Substitutions in a nanobody modelled against a phospholipase C2 domain

The starting design was a 112-residue nanobody, modelled with all three CDR loops against the C2 domain of Caenorhabditis elegans 1-phosphatidylinositol 4,5-bisphosphate phosphodiesterase epsilon-1. None of these nanobodies was made or assayed, so every structure and outcome here is a prediction.

Target: LLYNKFLPLSKDIAGHSALLLNLTIISGQHVYPNTHYASLYVEIEVIGIHNDCVREKSKVVQRNSVNPIWNHTTQLRIACVDLAFLRIAVCDSGQNGRVVAHRVVPVKCIRPGFRHLPLRTPTNLPI

Starting nanobody: EVQLVESGGGLVQAGGSLRLSCVASGITIDLGLLAWYRQPPGNERDWVATILEEYIRYADSVKGRFTVSRDNAKNTLYLQMNSLEPEDTATYYCWDYENRIWGQGTLVTVSS

Structure prediction before any mutation:
């Protein structure tokens, strides 16, 4: 379950739209098939122009891979929204941060409010 | 193991066309975040185009001349390059953002 809030920034960066994205990663639901007690964190990545690229991590939720609650809030400054993508990855702390599920979406297609983001395996198979 | 293999490069006259292919294995490309980059001789890699599902974006320098497409049955990403200019001379690479894998590249030379 994701919550996001768009706060517009200046539009005058090279004629591209700019955005201040307030994003909260609230929780996961069944993010790691056939595993109940993995210790998971979320990695948030912006992929885009060089100055927009960031990567950050949530806290680790111990021994709950069924419905972990992270409540991780971040503010992402994105100068070129049209070229930006948001990647949300669920990582297994017990396996050196191995990605167990992820999803990439265009930042331009993210709508405000509470959203469910369906995740896929690292090879983009359904979970 | 994830692998990307480019092909279709060659020598072409200015104003001509080429179609590059990037065949993927170890992943299903229809839902992946994939890109074409190019590296002109003696320069750094430049972004050309990015595709995620139906969301496609191009660098300004190629907009209107290059088209990205996929054939999901062949697990292949294409770059159709039209109205080629000598400035398009480069080694072209496909890139998988999610797995951070480059192909080996395919050389395109555009002569005047």
């Amino acid at each position: 379950l994701l919550y996001n809030k768009f706060l517009p920034l200046s539009k005058d960066i090279a004629g591209h739209s700019a955005l201040l994205l307030n994003l909260t990663i609230i929780s996961g639901q069944h993010v790691y098939p056939n595993t109940h007690y993995a210790s998971l964190y979320v990695e948030i990545e912006v992929i885009g122009i060089h100055n927009d690229c960031v990567r950050e991590k949530s806290k680790v939720v111990q021994r709950n891979s069924v419905n972990p609650i992270w409540n991780h809030t971040t503010q992402l400054r994105i100068a070129c929204v049209d070229l930006a993508f948001l990647r949300i990855a669920v990582c297994d702390s017990g396996q050196n941060g191995r990605v167990v599920a992820h999803r990439v979406v265009p930042v331009k297609c993210i709508r405000p409010g509470f959203r469910h983001l369906p995740l896929r395996t690292p090879t983009n198979l359904p979970i | 193991e994830v692998q990307l293999v480019e092909s279709g490069g060659g020598l072409v006259q200015a104003g001509g066309s080429l179609r590059l292919s990037c065949v993927a294995s170890g992943i299903t490309i229809d839902l992946g975040l994939l890109a074409w980059y190019r590296q002109p001789p003696g320069n750094e890699r430049d972004w050309v185009a990015t595709i995620l599902e139906e969301y496609i974006r191009y660098a300004d320098s190629v907009k209107g001349r290059f088209t990205v497409s996929r054939d999901n049955a062949k697990n292949t990403l294409y770059l159709q390059m039209n109205s080629l200019e000598p400035e398009d001379t480069a080694t072209y690479y496909c890139w998988d953002y999610e797995n951070r894998i480059w192909g080996q590249g395919t050389l395109v030379t555009v002569s005047s």

Numbering runs sequentially along each chain, without an antibody scheme. The nanobody's Leu33, Thr50, Leu52, Tyr55 and Tyr97 covered a hydrophobic patch that included the target's Ile47, Phe85, Val104 and Pro106. Around it, the nanobody's Glu53 formed salt bridges with target Arg103 and Arg120, its Arg57 with Asp82, and its Arg100 with Glu45. Each mutant was built from and compared with the best design so far, called the reference.

The first mutant had serine in place of Gly26 and arginine in place of Gly32, both in CDR1, and serine in place of Asn99 in CDR3. The calculation strongly disfavored it. The original residues had only grazed the target's Thr123, Asn124 and Pro122, respectively, and the mutant had no reliable pose. Arginine may have been too bulky for a glycine's space, but no substitution was isolated.

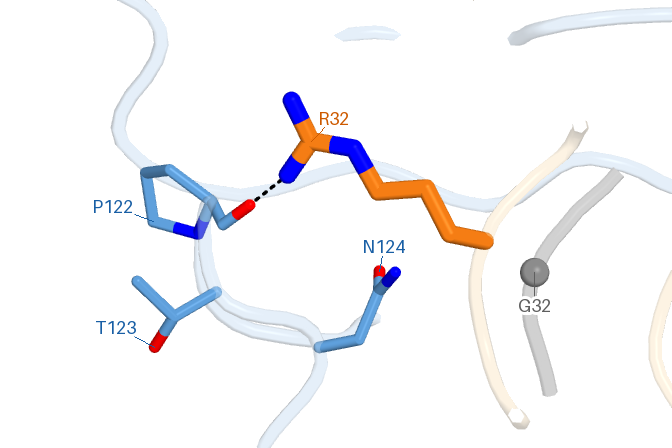
Arginine in place of Gly32 near target Pro122, Thr123 and Asn124, with the old residue gray, the new one orange and the target blue. Throughout, dashed lines are the polar contacts of just the one model drawn; the text counts only contacts that most of the models share.

Glutamate in place of Asp30 and tyrosine in place of Leu31 in CDR1, with phenylalanine in place of Tyr97 in CDR3, gave a better predicted binder. Tyr31 kept leucine's packing on target Arg120 and also reached Asn124, while the nanobody's Thr28 gained a backbone-to-backbone hydrogen bond with target Thr123. Phe97 still rested on target Ile47, and position 30 made no lasting contact either way. The broader ring at 31 may have helped, though the credit cannot be divided. All three substitutions entered the reference.

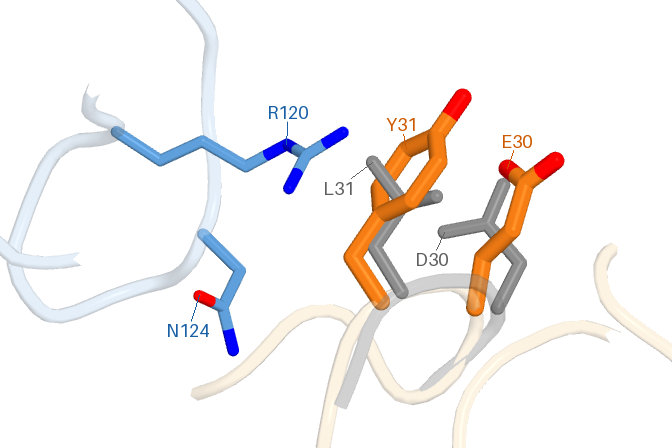
Tyrosine in place of Leu31 and glutamate in place of Asp30, with target Arg120 and Asn124.

Glutamine in place of Asn99 in CDR3 was favored by the calculation. Asparagine had merely brushed target Pro122, whereas glutamine hydrogen-bonded to its backbone, probably thanks to the extra methylene. The nanobody's Ile27, Thr28 and Arg57 also gained contacts, while its Glu53 and Glu98 lost some. Gln99 was carried forward.

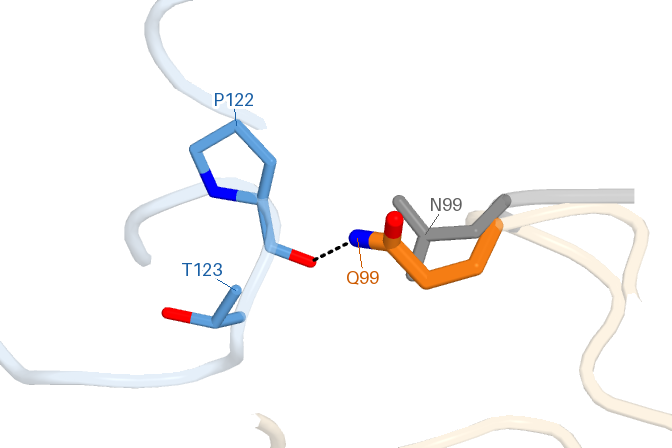
Glutamine in place of Asn99, beside target Pro122 and Thr123.

With methionine in place of Phe97 in CDR3, the nanobody was a poorer predicted binder. Both side chains packed on target Ile47, but the recently gained contacts of the nanobody's Ile27, Thr28 and Arg57 disappeared. A rigid ring may seat this loop better than a flexible chain, and Phe97 stayed.

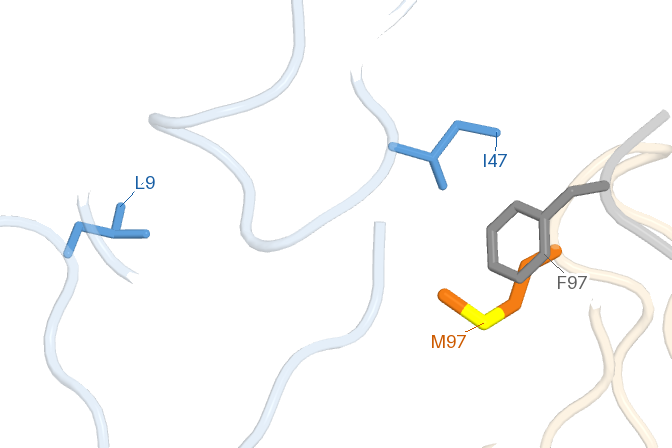
Methionine in place of Phe97, with target Leu9 and Ile47.

The calculation disfavored aspartate in place of Glu98, also in CDR3. The shorter acid kept glutamate's salt bridge with target Arg87 and its packing on His102, and added a hydrogen bond to Asn124. The nanobody's Thr28 and Arg57 lost hydrogen bonds, but the contacts offer no clear explanation. The reference was unchanged.

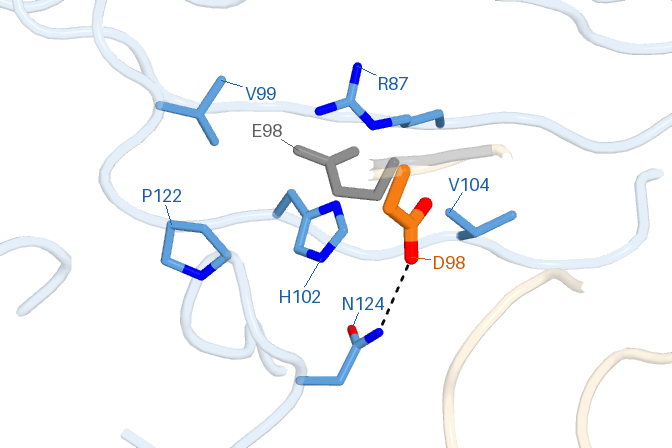
Aspartate in place of Glu98, among target Arg87, His102, Val104 and Asn124.

Methionine in place of Gly26 and phenylalanine in place of Leu33 in CDR1, plus phenylalanine in place of Arg57 in CDR2, made a far poorer predicted binder. No dependable pose emerged. Leu33 had sat against the target's Ile47, Phe85 and Val104, where a ring might crowd, and Arg57 had paired with target Asp82, which phenylalanine cannot do. Any of the three could have been responsible.

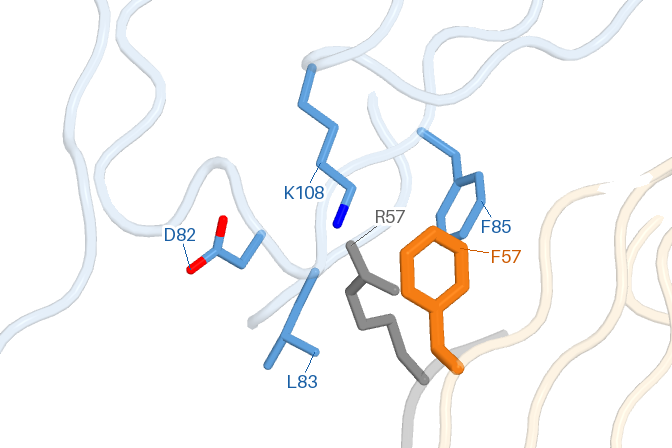
Phenylalanine in place of Arg57, near target Asp82, Leu83, Phe85 and Lys108.

Glutamate in place of Gln99 in CDR3 was heavily disfavored by the calculation. The hydrogen bond to the backbone of target Pro122 gave way to a glancing contact. The two side chains are nearly the same shape, but glutamine's amide can donate a hydrogen bond to a carbonyl and a charged carboxylate cannot. This position appeared to need a donor as well as reach.

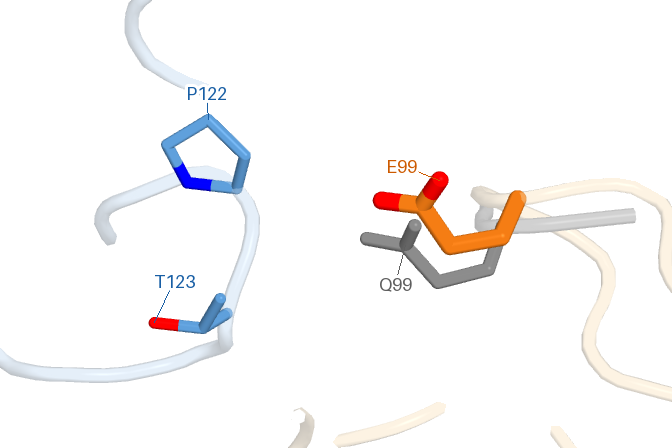
Glutamate in place of Gln99, beside target Pro122 and Thr123.

Arginine in place of Tyr31 in CDR1 produced a much poorer predicted binder. Tyrosine had lain against the target's Arg120 and Asn124, and without it the nanobody found no convincing pose. Bringing a positive charge up to Arg120 plausibly caused repulsion.

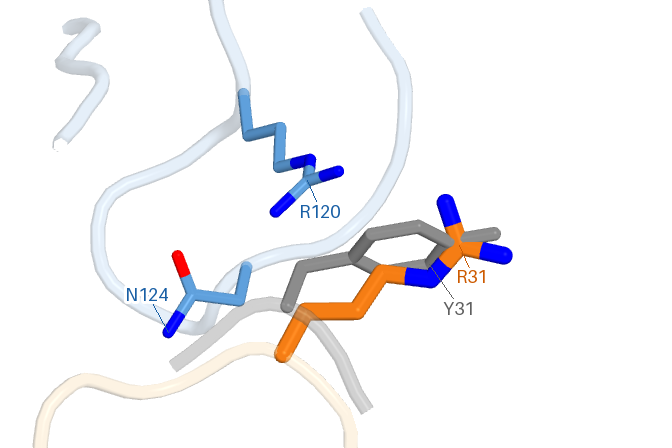
Arginine in place of Tyr31, with target Arg120 and Asn124.

The calculation also weighed heavily against alanine in place of Glu53 in CDR2. A methyl group could not form glutamate's salt bridge with target Arg103, and the pose became uncertain. As this was the only substitution, it suggests that the charge pair helped anchor the nanobody.

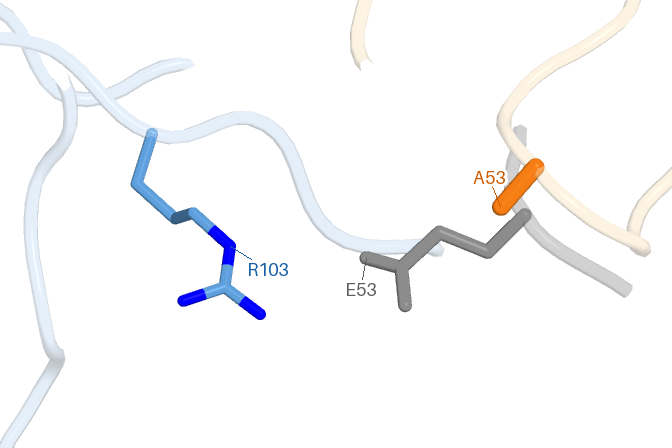
Alanine in place of Glu53, opposite target Arg103.

A mutant with histidine in place of Leu52 and valine in place of Glu53 in CDR2, and valine in place of Trp95 in CDR3, was a far poorer predicted binder. It too lacked a reliable pose. Removing the acid facing target Arg103 might have sufficed, judging by the alanine mutant. Histidine also brought polarity to where leucine had nestled among the target's Phe85, Val104, Val105 and Pro106. Trp95 had made no steady target contact.

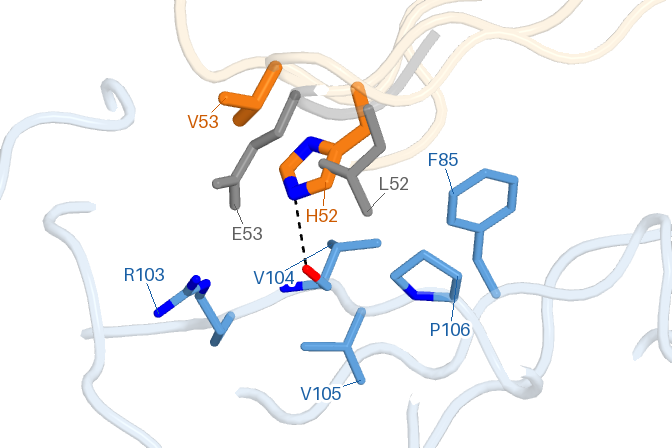
Histidine in place of Leu52 and valine in place of Glu53, with target Phe85 and Arg103 through Pro106.

Tryptophan in place of Tyr31 in CDR1, tyrosine in place of Arg57 in CDR2 and methionine in place of Trp95 in CDR3 were together strongly disfavored by the calculation. Trp31 kept tyrosine's partners, and position 95 stayed off the target. Tyr57 packed on the target's Leu83, Phe85 and Lys108 but gave up arginine's bonds to Asp82. The nanobody's nearby Tyr55 lost its hold on target Asp82 and Phe85, so a disturbed CDR2 is one possible cause.

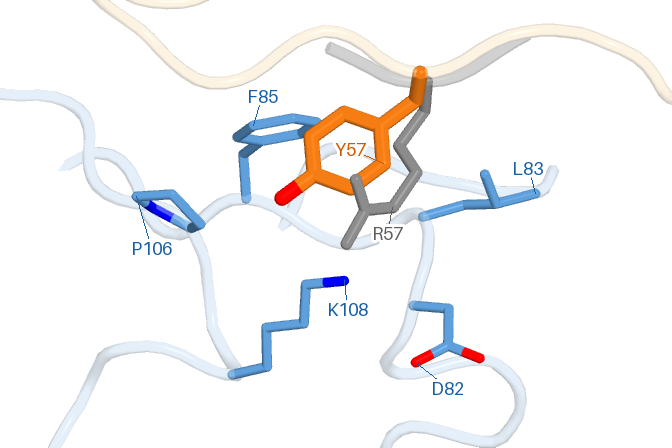
Tyrosine in place of Arg57, among target Asp82, Leu83, Phe85 and Lys108.

Glutamate in place of Arg57 in CDR2, with asparagine in place of Gln99 and lysine in place of Arg100 in CDR3, yielded a much poorer predicted binder. Glu57 turned an unfavorable approach to target Lys108 into a salt bridge, but abandoned Asp82 and Leu83. Lys100 preserved the pairing with target Glu45. Asn99 lost the bond to target Pro122, consistent with its earlier showing against glutamine, though its share here is unknown.

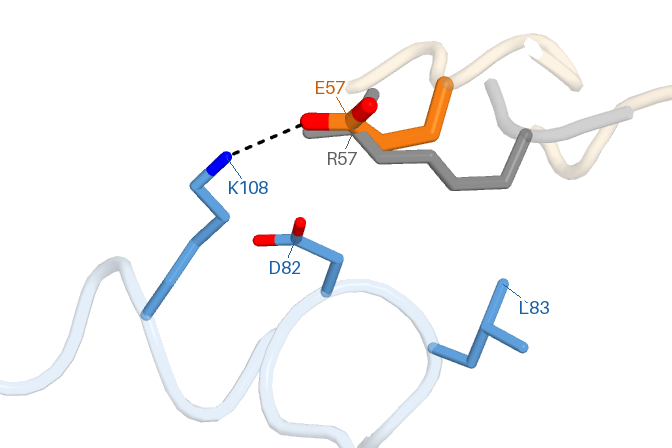
Glutamate in place of Arg57, with target Asp82, Leu83 and Lys108.

Leucine in place of Arg57 in CDR2, on its own, was disfavored by the calculation. Leucine packed on the target's Leu83 and Phe85 and removed the positive charge near Lys108, but lost the salt bridge and hydrogen bond to Asp82. The pose shifted, and the nanobody's Tyr55 left target Cys109. Hydrophobic packing apparently did not replace what arginine supplied, so Arg57 stayed.

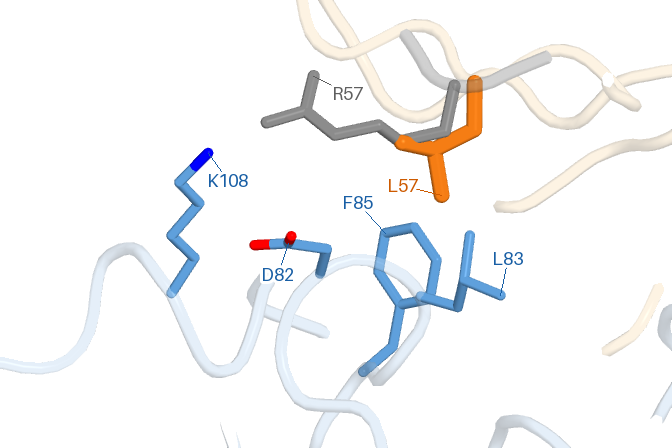
Leucine in place of Arg57, near target Asp82, Leu83, Phe85 and Lys108.

Isoleucine in place of Glu98 in CDR3 made a better predicted binder. The salt bridge with target Arg87 was gone, but isoleucine packed against that residue, kept touching His102 and added Val104. The site seemed to reward nonpolar bulk over charge, which would also fit aspartate's result. The nanobody's Thr28 and Arg57 lost the same hydrogen bonds as with aspartate, so those losses alone did not decide either outcome. This mutant became the reference.

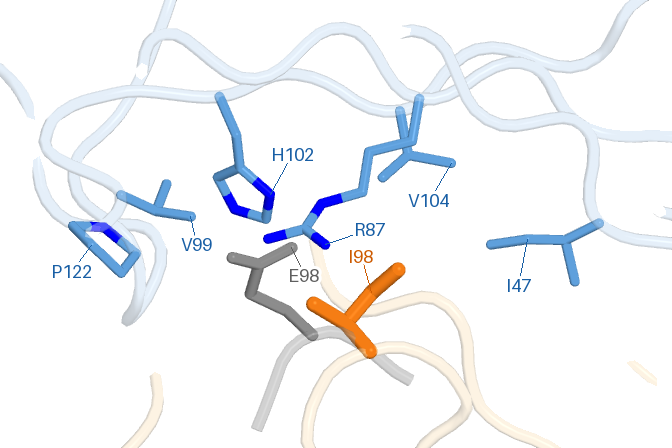
Isoleucine in place of Glu98, among target Ile47, Arg87, His102 and Val104.

Aspartate in place of Thr28 in CDR1 left predicted binding about level. It kept the backbone hydrogen bond with target Thr123 and the packing on Asn124, and added a salt bridge with Arg120. The nanobody's Tyr31 gained contacts too. The cost of stripping water from the charges may have offset these gains, and Thr28 was retained.

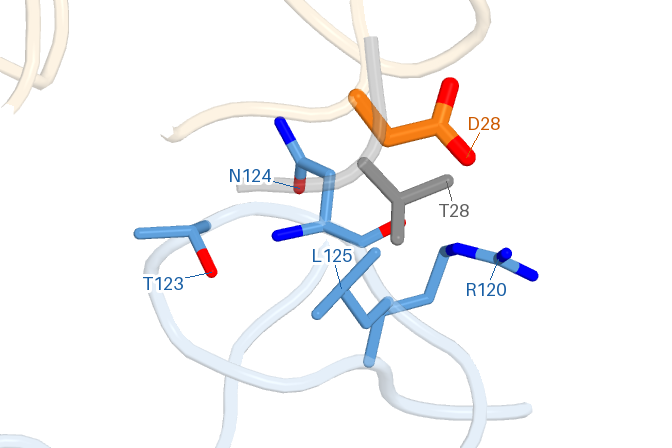
Aspartate in place of Thr28, with target Arg120, Thr123, Asn124 and Leu125.

Proline in place of Gly26, asparagine in place of Tyr31 and isoleucine in place of Leu33, all in CDR1, were sharply disfavored by the calculation. Asn31 added hydrogen bonds to the target's Arg120 and Asn124, and Ile33 kept leucine's partners. However, the pose moved, and the nanobody's residues 26 to 28 lost contact with target Thr123. Proline may have reshaped the loop, but it was not tried alone.

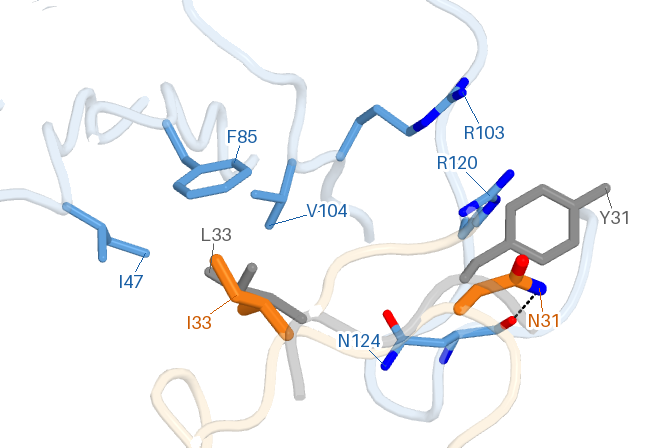
Isoleucine in place of Leu33 and asparagine in place of Tyr31, with target Ile47, Phe85, Val104, Arg120 and Asn124.

The best design overall was therefore the Ile98 mutant, which also carried Glu30, Tyr31, Phe97 and Gln99. It was a far better predicted binder than the start, with a confidently modelled interface.

Final nanobody: EVQLVESGGGLVQAGGSLRLSCVASGITIEYGLLAWYRQPPGNERDWVATILEEYIRYADSVKGRFTVSRDNAKNTLYLQMNSLEPEDTATYYCWDFIQRIWGQGTLVTVSS

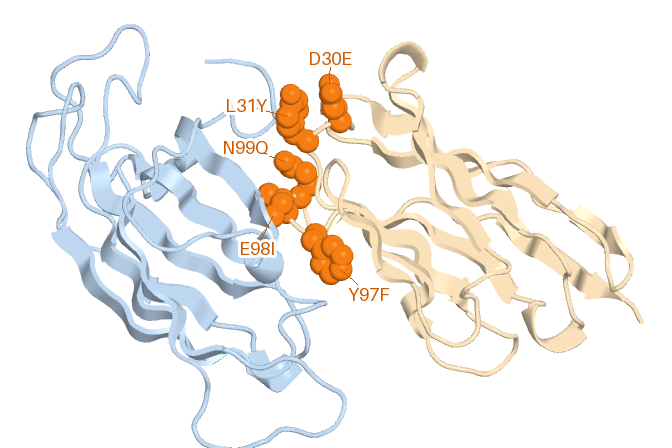
The final complex, with the target pale blue, the nanobody pale orange and side chains that differ from the start as orange spheres.

The predictions favor a nanobody that covers this target's hydrophobic patch with Leu33, Leu52, Tyr55, an aromatic ring at 97 and a nonpolar side chain such as isoleucine at 98. At the rim, they favor an acid at 53 facing target Arg103, arginine at 57 beside target Asp82 and Leu83, and glutamine at 99 to reach the backbone of target Pro122. The nanobody's Thr28 and Tyr31 lay along the target's loop from Arg120 to Asn124, and its Arg100 paired with target Glu45, though the need for that pair was never tested.

The calculations argue against arginine at nanobody position 31, alanine at 53, leucine at 57, methionine at 97 and acids at 98 or 99. Replacing Gly26 always came with a large predicted loss, but only in combination with other substitutions. An added salt bridge or hydrogen bond was not by itself enough to improve predicted binding.